Engineer: A lone isoleucine sits amid lysines and arginines on one loop of our target, a phosphate ABC transporter substrate-binding protein from Bacteroidota. Facing it is a 66-residue minibinder with three helices.

Target: MKKISTLFVFLLISVLLTSFNRETAAGESITIIVNKENPVANLAPGEVKLYYLRKIKKRWPGINKNIRPAGRKSKCAEQDAFYAQVLGMTADEVEQYFAARQLQNAERPYDKFLSDGDIIRFVEEEPGAIAYVNARSLTEEAKKKVKVVLIW

Starting binder: NPPLAGLSDEEYEEYERRYYDRPSPGQRRIRDLIVRALRFIDENNVPPEEAAALEAELEAIADALQ

Co-folded model of the target and the binder:
């Protein structure tokens, strides 16, 4: 009976710690958006990663526009969340990645903007655009202008 | 590979057009296959460990096409 009670308490503590870790990992809610003319309905996180790292350069089927990633110009909660959760990288790792590619290939990273408002305007105007924004930036008016294709 | 730094928007779009249109038909098919495979992994809820391993292989193939 003592062994069963000790194991039960240990198991409960382990479950609580796992639940707490999951809750503390809750960051900004990131949403991926595209232009309304883009026929894509949903995107996989893995393909979004390869578009942003410029490892796959292709056009969107149907509209024949270059896939054109956009994001935040400076370190912020939205950029940190996107880098960690979708790219699996820190901001320093992303910076080093593109610095190395620029030296080898003169590879341009994705387009960068000062705010989520600027990103939403860009996505509305550029048919090939893909971007990440904070879900809080997607007001009902903004959702009329752009299409949500991935919720994180 | 031509440098991208210091390009105007028009020059950048021309550079992007050349590099999107340069791959052979076979390379284009492989790029499309990579994207379809990534969507399949996501849409079918492939177990996380197996998904991560497959995604790493697909990324390596994408790197090889650069």
């Amino acid at each position: 009976m003592k062994k069963i009670s000790t194991l039960f308490v240990f198991l409960l503590i382990s479950v609580l710690l796992t639940s707490f870790n999951r809750e503390t990992a809750a960051g900004e809610s990131i949403t991926i958006i595209v232009n309304k003319e883009n026929p894509v309905a949903n995107l996989a996180p893995g393909e979004v990663k390869l578009y942003y790292l410029r490892k796959i350069k292709k056009r969107w089927p149907g509209i024949n526009k270059n896939i054109r990633p956009a994001g935040r110009k400076s370190k912020c909660a939205e950029q940190d969340a996107f880098y960690a959760q979708v790219l699996g990288m820190t901001a320093d790792e992303v910076e080093q990645y593109f610095a190395a590619r620029q030296l080898q290939n003169a590879e341009r990273p994705y387009d960068k903007f000062l705010s989520d408002g600027d990103i939403i305007r860009f996505v509305e105007e550029e048919p090939g655009a893909i971007a990440y924004v904070n879900a809080r930036s997607l007001t009902e008016e903004a959702k009329k202008k752009v299409k949500v294709v991935l919720i994180w | 590979n031509p440098p991208l730094a210091g390009l105007s928007d028009e020059e950048y779009e021309e550079y992007e057009r050349r590099y999107y249109d340069r791959p052979s038909p076979g390379q284009r098919r492989i790029r499309d296959l990579i994207v379809r495979a990534l969507r399949f992994i996501d849409e079918n809820n492939v177990p996380p460990e197996e998904a991560a391993a497959l995604e790493a292989e697909l990324e390596a193939i994408a790197d090889a096409l650069q």

Analyst: That is the target's I56. The structures are modelled, and every effect on binding is a computed judgment of the interface, with nothing measured. Substituted residues are always the binder's, and their contact partners the target's.

Engineer: The first step is P2->D, R31->K and V35->T. P2 has no steady partner, R31 hydrogen-bonds to the target's K57 backbone, and V35 rests against E47 and Y51. Which way does predicted affinity move?

Analyst: Downward. D2 bonds to the target's Q102 and K31 switches to I56, while T35 loses Y51. A polar threonine may suit that aromatic neighbor less well.

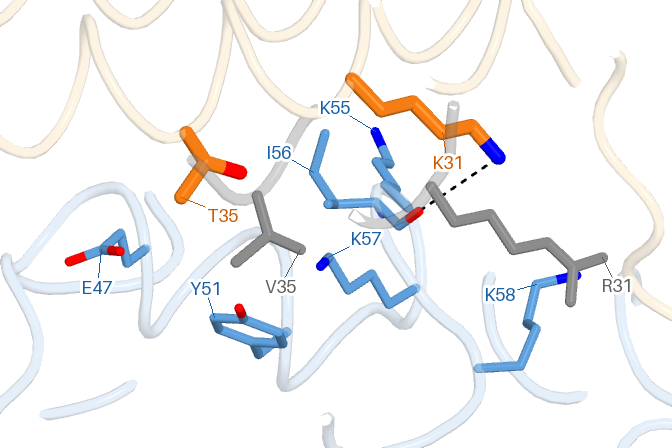
V35->T and R31->K near target E47, Y51, I56 and K57, with old side chains gray, new ones orange and target residues blue. These views use one predicted model apiece and draw its polar contacts as dashes; the description keeps to bonds found in a majority of the models.

Engineer: Next, A5->M, R39->E and A62->G. A5 grazes the target's Q102, R39 forms a salt bridge with E47, and A62 lies against K55 and I56. The predicted effect?

Analyst: Negative, strongly. No reliable pose emerges. Glutamate would probably repel the target's E47, and glycine could loosen helix 3.

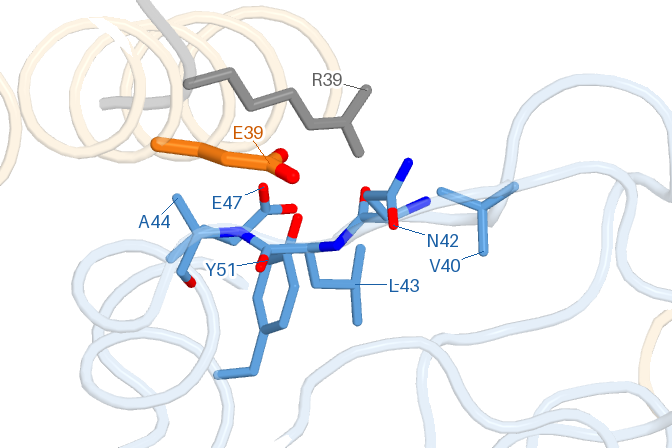
R39->E laid onto the earlier pose, near target A44 and E47.

Engineer: Take N1->G, L4->V and R17->S. N1 brushes the target's N105, L4 leans on R108, and R17 sits near the like-charged R59. Would binding differ?

Analyst: Essentially not, as modelled, so the starting design remains the current lead. G1 and S17 lack steady partners, and V4 skims the target's R108 and D111. Lost packing and relieved repulsion may offset each other.

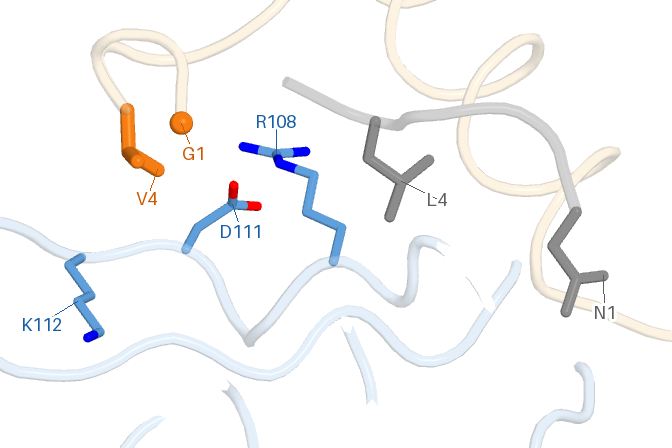
L4->V and N1->G near target R108 and D111, with the old binder laid onto the new pose.

Engineer: Now E13->H, E16->I and R39->I. E13 grazes the target's N66, E16 pairs with R54, and R39 with E47. Does the binder stick better?

Analyst: No, predicted binding is far worse, and the pose changes. H13 and I16 hold nothing steadily, while I39 meets the target's G46, E47 and L50. That packing apparently cannot replace two salt bridges.

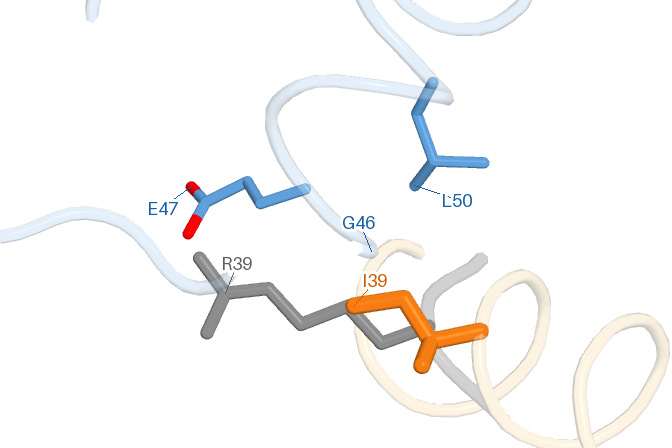
R39->I near target G46, E47 and L50, with the old binder laid onto the new pose.

Engineer: Consider N1->Q, D32->S and E59->P. N1 brushes the target's N105, D32 pairs with K58, and E59 bridges K49 and K55 beside L50. A better or worse binder?

Analyst: A much worse one by prediction, with no dependable pose. Two acids that faced lysines are gone, and proline, lacking a backbone amide hydrogen, probably disrupts helix 3.

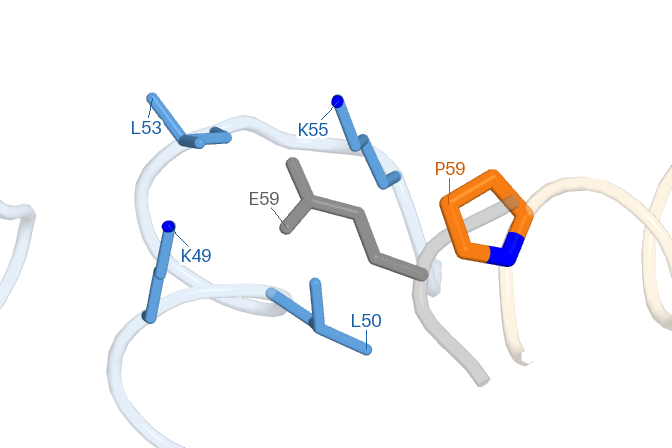
E59->P laid onto the earlier pose, near target K49, L50 and K55.

Engineer: Then P2->Q, R17->Q and E59->Q. P2 is free, R17 neighbors the target's R59, and E59 holds both lysines. Where does affinity go?

Analyst: Sharply downward in the prediction, and the pose shifts. Q2 grazes the target's K73, and Q17 is unengaged. Q59 hydrogen-bonds to K55 and the G46 backbone but cannot form salt bridges, suggesting that charge matters here.

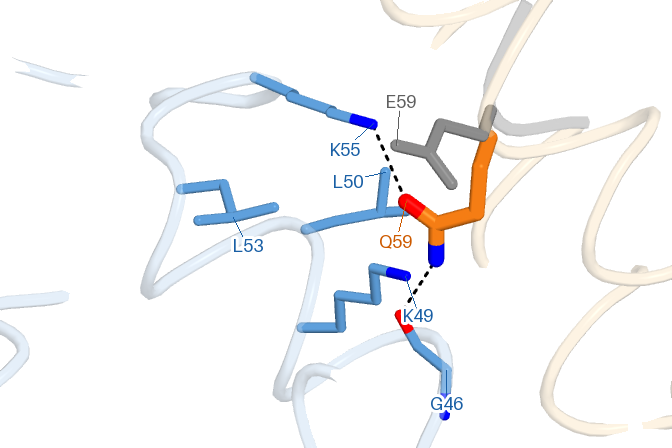
E59->Q near target G46, K49, L50 and K55.

Engineer: What about E13->L, Y20->W and I34->W? E13 brushes the target's N66, and I34 touches I56. Y20 bonds to R54 and the I67 backbone, nestling against K57, K58 and N66. The effect?

Analyst: Strongly negative, as computed, with no trustworthy pose. Tryptophan lacks tyrosine's hydroxyl, and two bulky rings may crowd the target's loop.

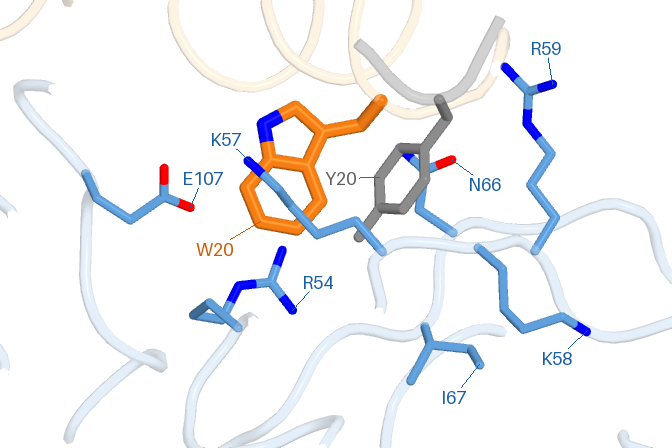
Y20->W laid onto the earlier pose, near target R54, K57, K58, N66 and I67.

Engineer: This step has P3->D, Y12->L and E59->D. P3 is free, Y12 rests on the target's R108, and E59 spans K49 and K55. Any difference in binding?

Analyst: Yes, it is predicted to be weaker. D3 skims the target's Q102, and L12 retains R108. D59 keeps K55 but loses K49 and L50, so the shorter acid seems to lack reach.

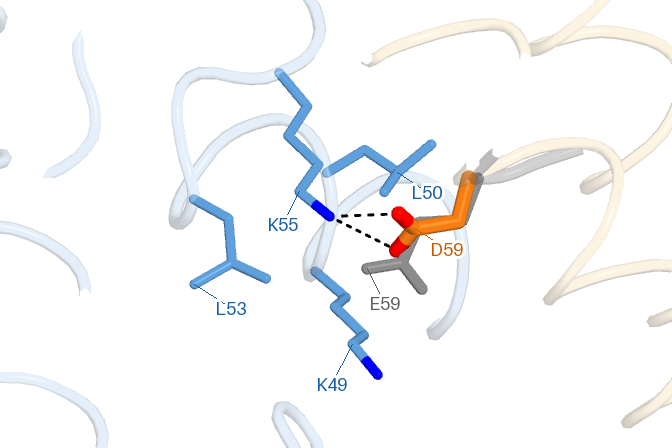
E59->D near target K49, L50 and K55.

Engineer: Next are L4->V, E16->R and R31->E. L4 touches the target's R108, E16 pairs with R54, and R31 bonds to the K57 backbone. Does it hold on better?

Analyst: Yes, predicted binding improves, and this becomes the current lead. E31 lies against the target's I56 and K58, bonding to the K57 and K58 backbones, and an acid plausibly suits that basic loop. V4 touches A106, and the V4 and L7 backbones both bond to R108. R16 sits near the like-charged R54, which explains no gain. No substitution earns sole credit.

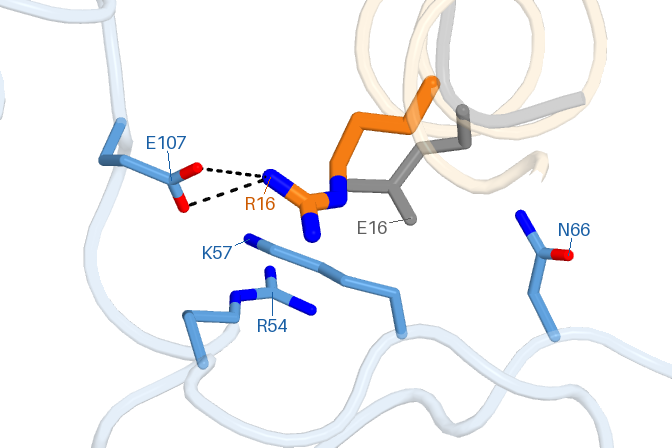
E16->R near target R54, K57, N66 and E107.

Engineer: On that lead, try L7->E, D9->K and A62->D. L7's backbone bonds to the target's R108, D9 pairs with R108 near D111, and A62 grazes L50 and K55. Better or worse?

Analyst: Far worse, by prediction, with a shifted pose. E7 pairs with the target's R108 and D62 touches K55, but K9 disengages and V4 loses its contacts. Reversing the charge beside R108 may unsettle this end.

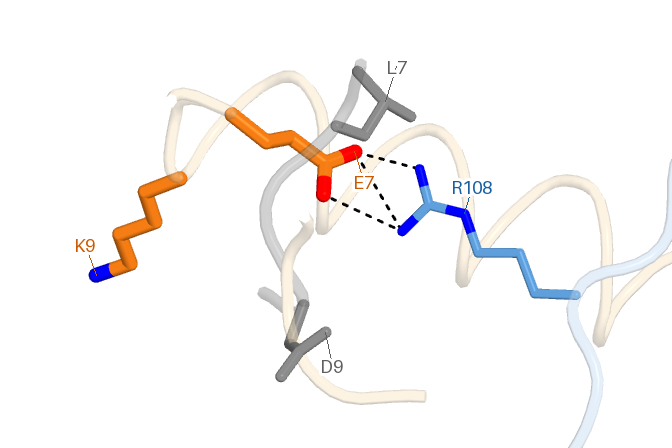
D9->K and L7->E near target R108, with the old binder laid onto the new pose.

Engineer: Now E13->Q, R28->Q and R39->Y. E13 bridges the target's R54 and R68, R28 touches K58, and R39 pairs with E47. Which direction?

Analyst: Downward, in the model. Q13 merely brushes the target's R108, Q28 skims K58, and Y39 turns to N42. The lost salt bridges are a likely cause.

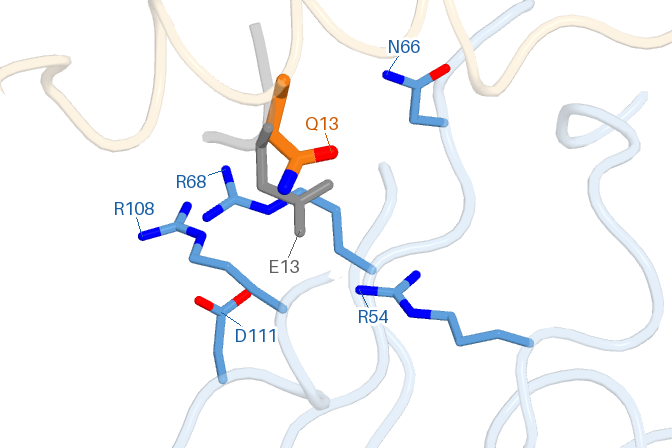
E13->Q near target R54, R68 and R108.

Engineer: Take L7->W, D63->N and Q66->E. L7's backbone holds the target's R108, D63 pairs with K55, and Q66 bonds to R101 and the K55 backbone. In a word?

Analyst: Negative, as predicted. W7 disengages, N63 trades its salt bridge for a hydrogen bond, and E66 pairs with the target's R101 but releases K55. A looser hold on K55 may contribute.

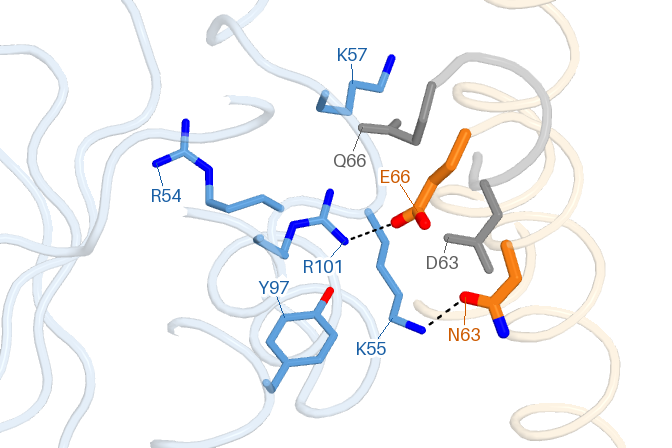
Q66->E and D63->N near target K55 and R101.

Engineer: Then R17->S, Y19->E and P23->M. R17's backbone bonds to the target's R59, Y19 has no steady partner, and P23 touches K57 and K58. Would binding change?

Analyst: Yes, it is expected to be stronger, and this is now the current lead. S17 bonds to the target's R59 and N66, E19 pairs with K57, and M23 lies against K57. Removing a positive charge and adding a negative one probably suits this loop, though R17->S appeared earlier in a neutral step.

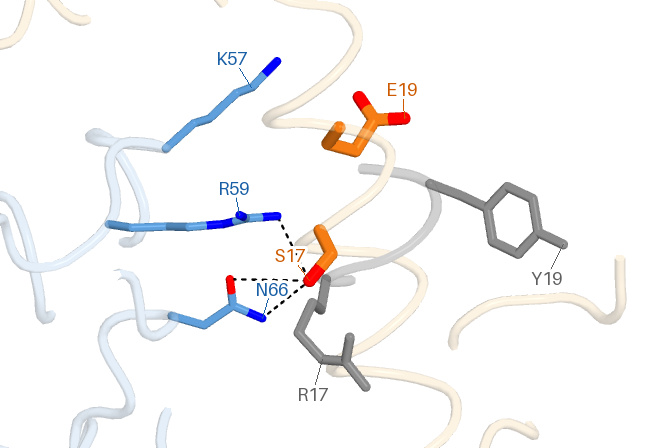
R17->S and Y19->E near target K57, R59 and N66.

Engineer: From there, G26->E, I30->T and D42->S. Only D42 has steady partners, the target's A44 and P45. Does it stick better?

Analyst: No, predicted binding stays roughly level, so the lead stands. E26 and T30 remain unengaged, and S42 keeps the target's A44. These positions seem peripheral.

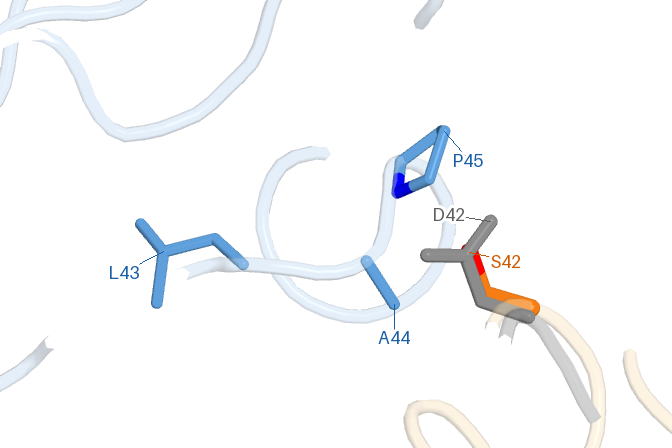
D42->S near target A44 and P45.

Engineer: Consider E31->H, D42->E and A62->V. E31 touches the target's I56 and bonds to the K57 and K58 backbones, D42 rests on A44 and P45, and A62 skims L50, K55 and I56. Better or worse?

Analyst: Worse, by prediction. E42 keeps its partners, but H31 loses the bond to the target's K58. V62 presses on K55 while the binder's E59 and D63 lose packing there, perhaps through crowding.

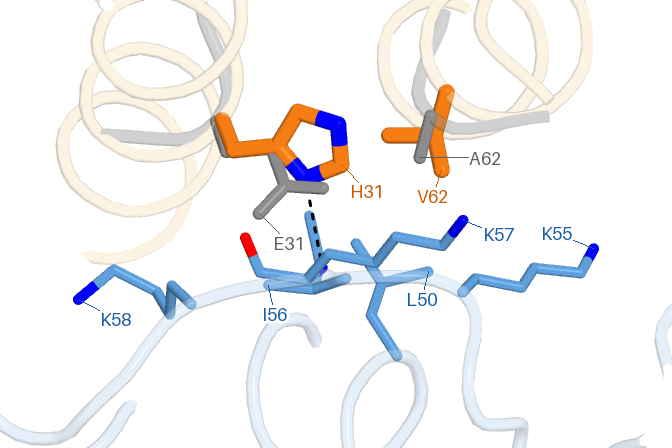
E31->H and A62->V near target K55, I56, K57 and K58.

Engineer: Next, V4->I, E13->N and L38->M. V4 touches the target's A106 and R108, E13 bonds to N66 and pairs with R68, and L38 covers G46, E47 and L50. Where does affinity move?

Analyst: Nowhere much, as computed, and the lead stays. I4 adds the target's N105, and M38 covers the same patch. N13 keeps N66 while the binder's E10 pairs with R68, possibly compensating for the lost charge.

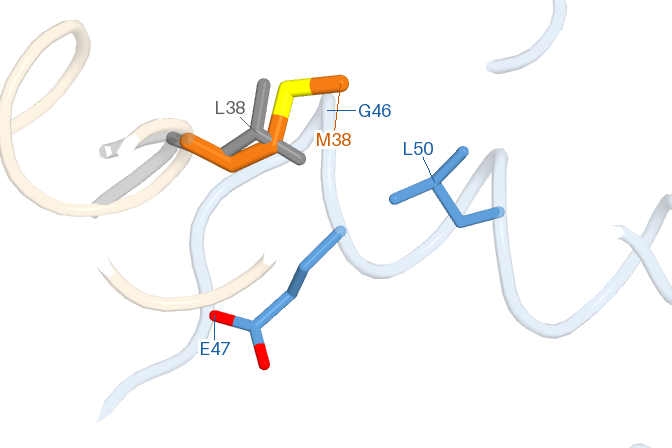
L38->M near target G46, E47 and L50.

Engineer: Now E31->K, I34->L and R39->Y. E31 holds the target's I56, K57 and K58, I34 grazes L50, and R39 pairs with E47. The effect?

Analyst: Heavily negative in the prediction. K31 keeps only the target's I56, L34 is unengaged, and Y39 moves to N42. Losing the E47 salt bridge and placing lysine beside a basic loop probably both hurt.

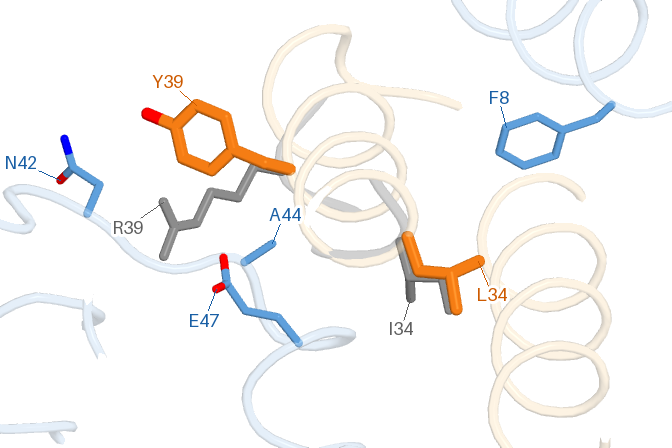
R39->Y and I34->L near target N42 and E47, with the old binder laid onto the new pose.

Engineer: Which design is best overall?

Analyst: The one carrying L4->V, E16->R, R17->S, Y19->E, P23->M and R31->E. Its interface is confidently modelled, and its predicted binding is far better than the starting design's.

Final binder: NPPVAGLSDEEYEEYRSREYDRMSPGQRRIEDLIVRALRFIDENNVPPEEAAALEAELEAIADALQ

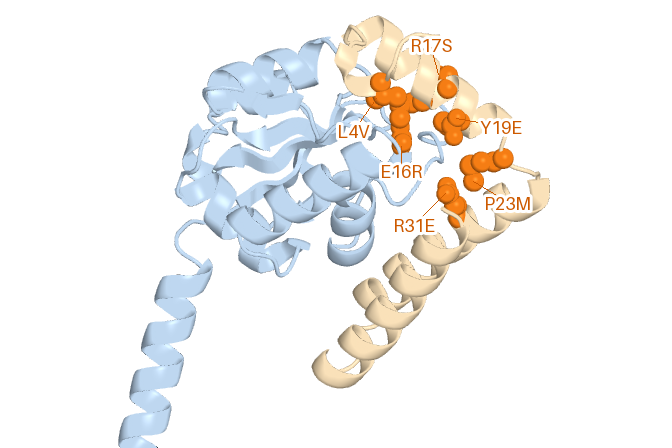
The final complex, with the target pale blue, the binder pale orange and side chains that differ from the start as orange spheres.

Engineer: What does this target want from a binder?

Analyst: The predictions favor acids around its basic loop, though substitutions always came in groups, so individual roles are inferred. Binder E59 supplies charge and reach for target K49 and K55, backed by D63. Binder E19, D32 and D21 pair with target K57, K58 and R59, while E31 grips the loop's backbone and small, polar S17 bonds alongside. Away from the loop, binder D9 pairs with target R108.

Positive charge has its place too, with binder R39 facing target E47 and R16 pairing with E107. The models also favor leucine or methionine at binder position 38 against target L50, Y20 against the loop, and a small alanine at 62. They disfavor replacing R39, neutralizing or shortening E59, putting lysine at 9 or 31, introducing proline or glycine into helix 3, and crowding the loop with tryptophans.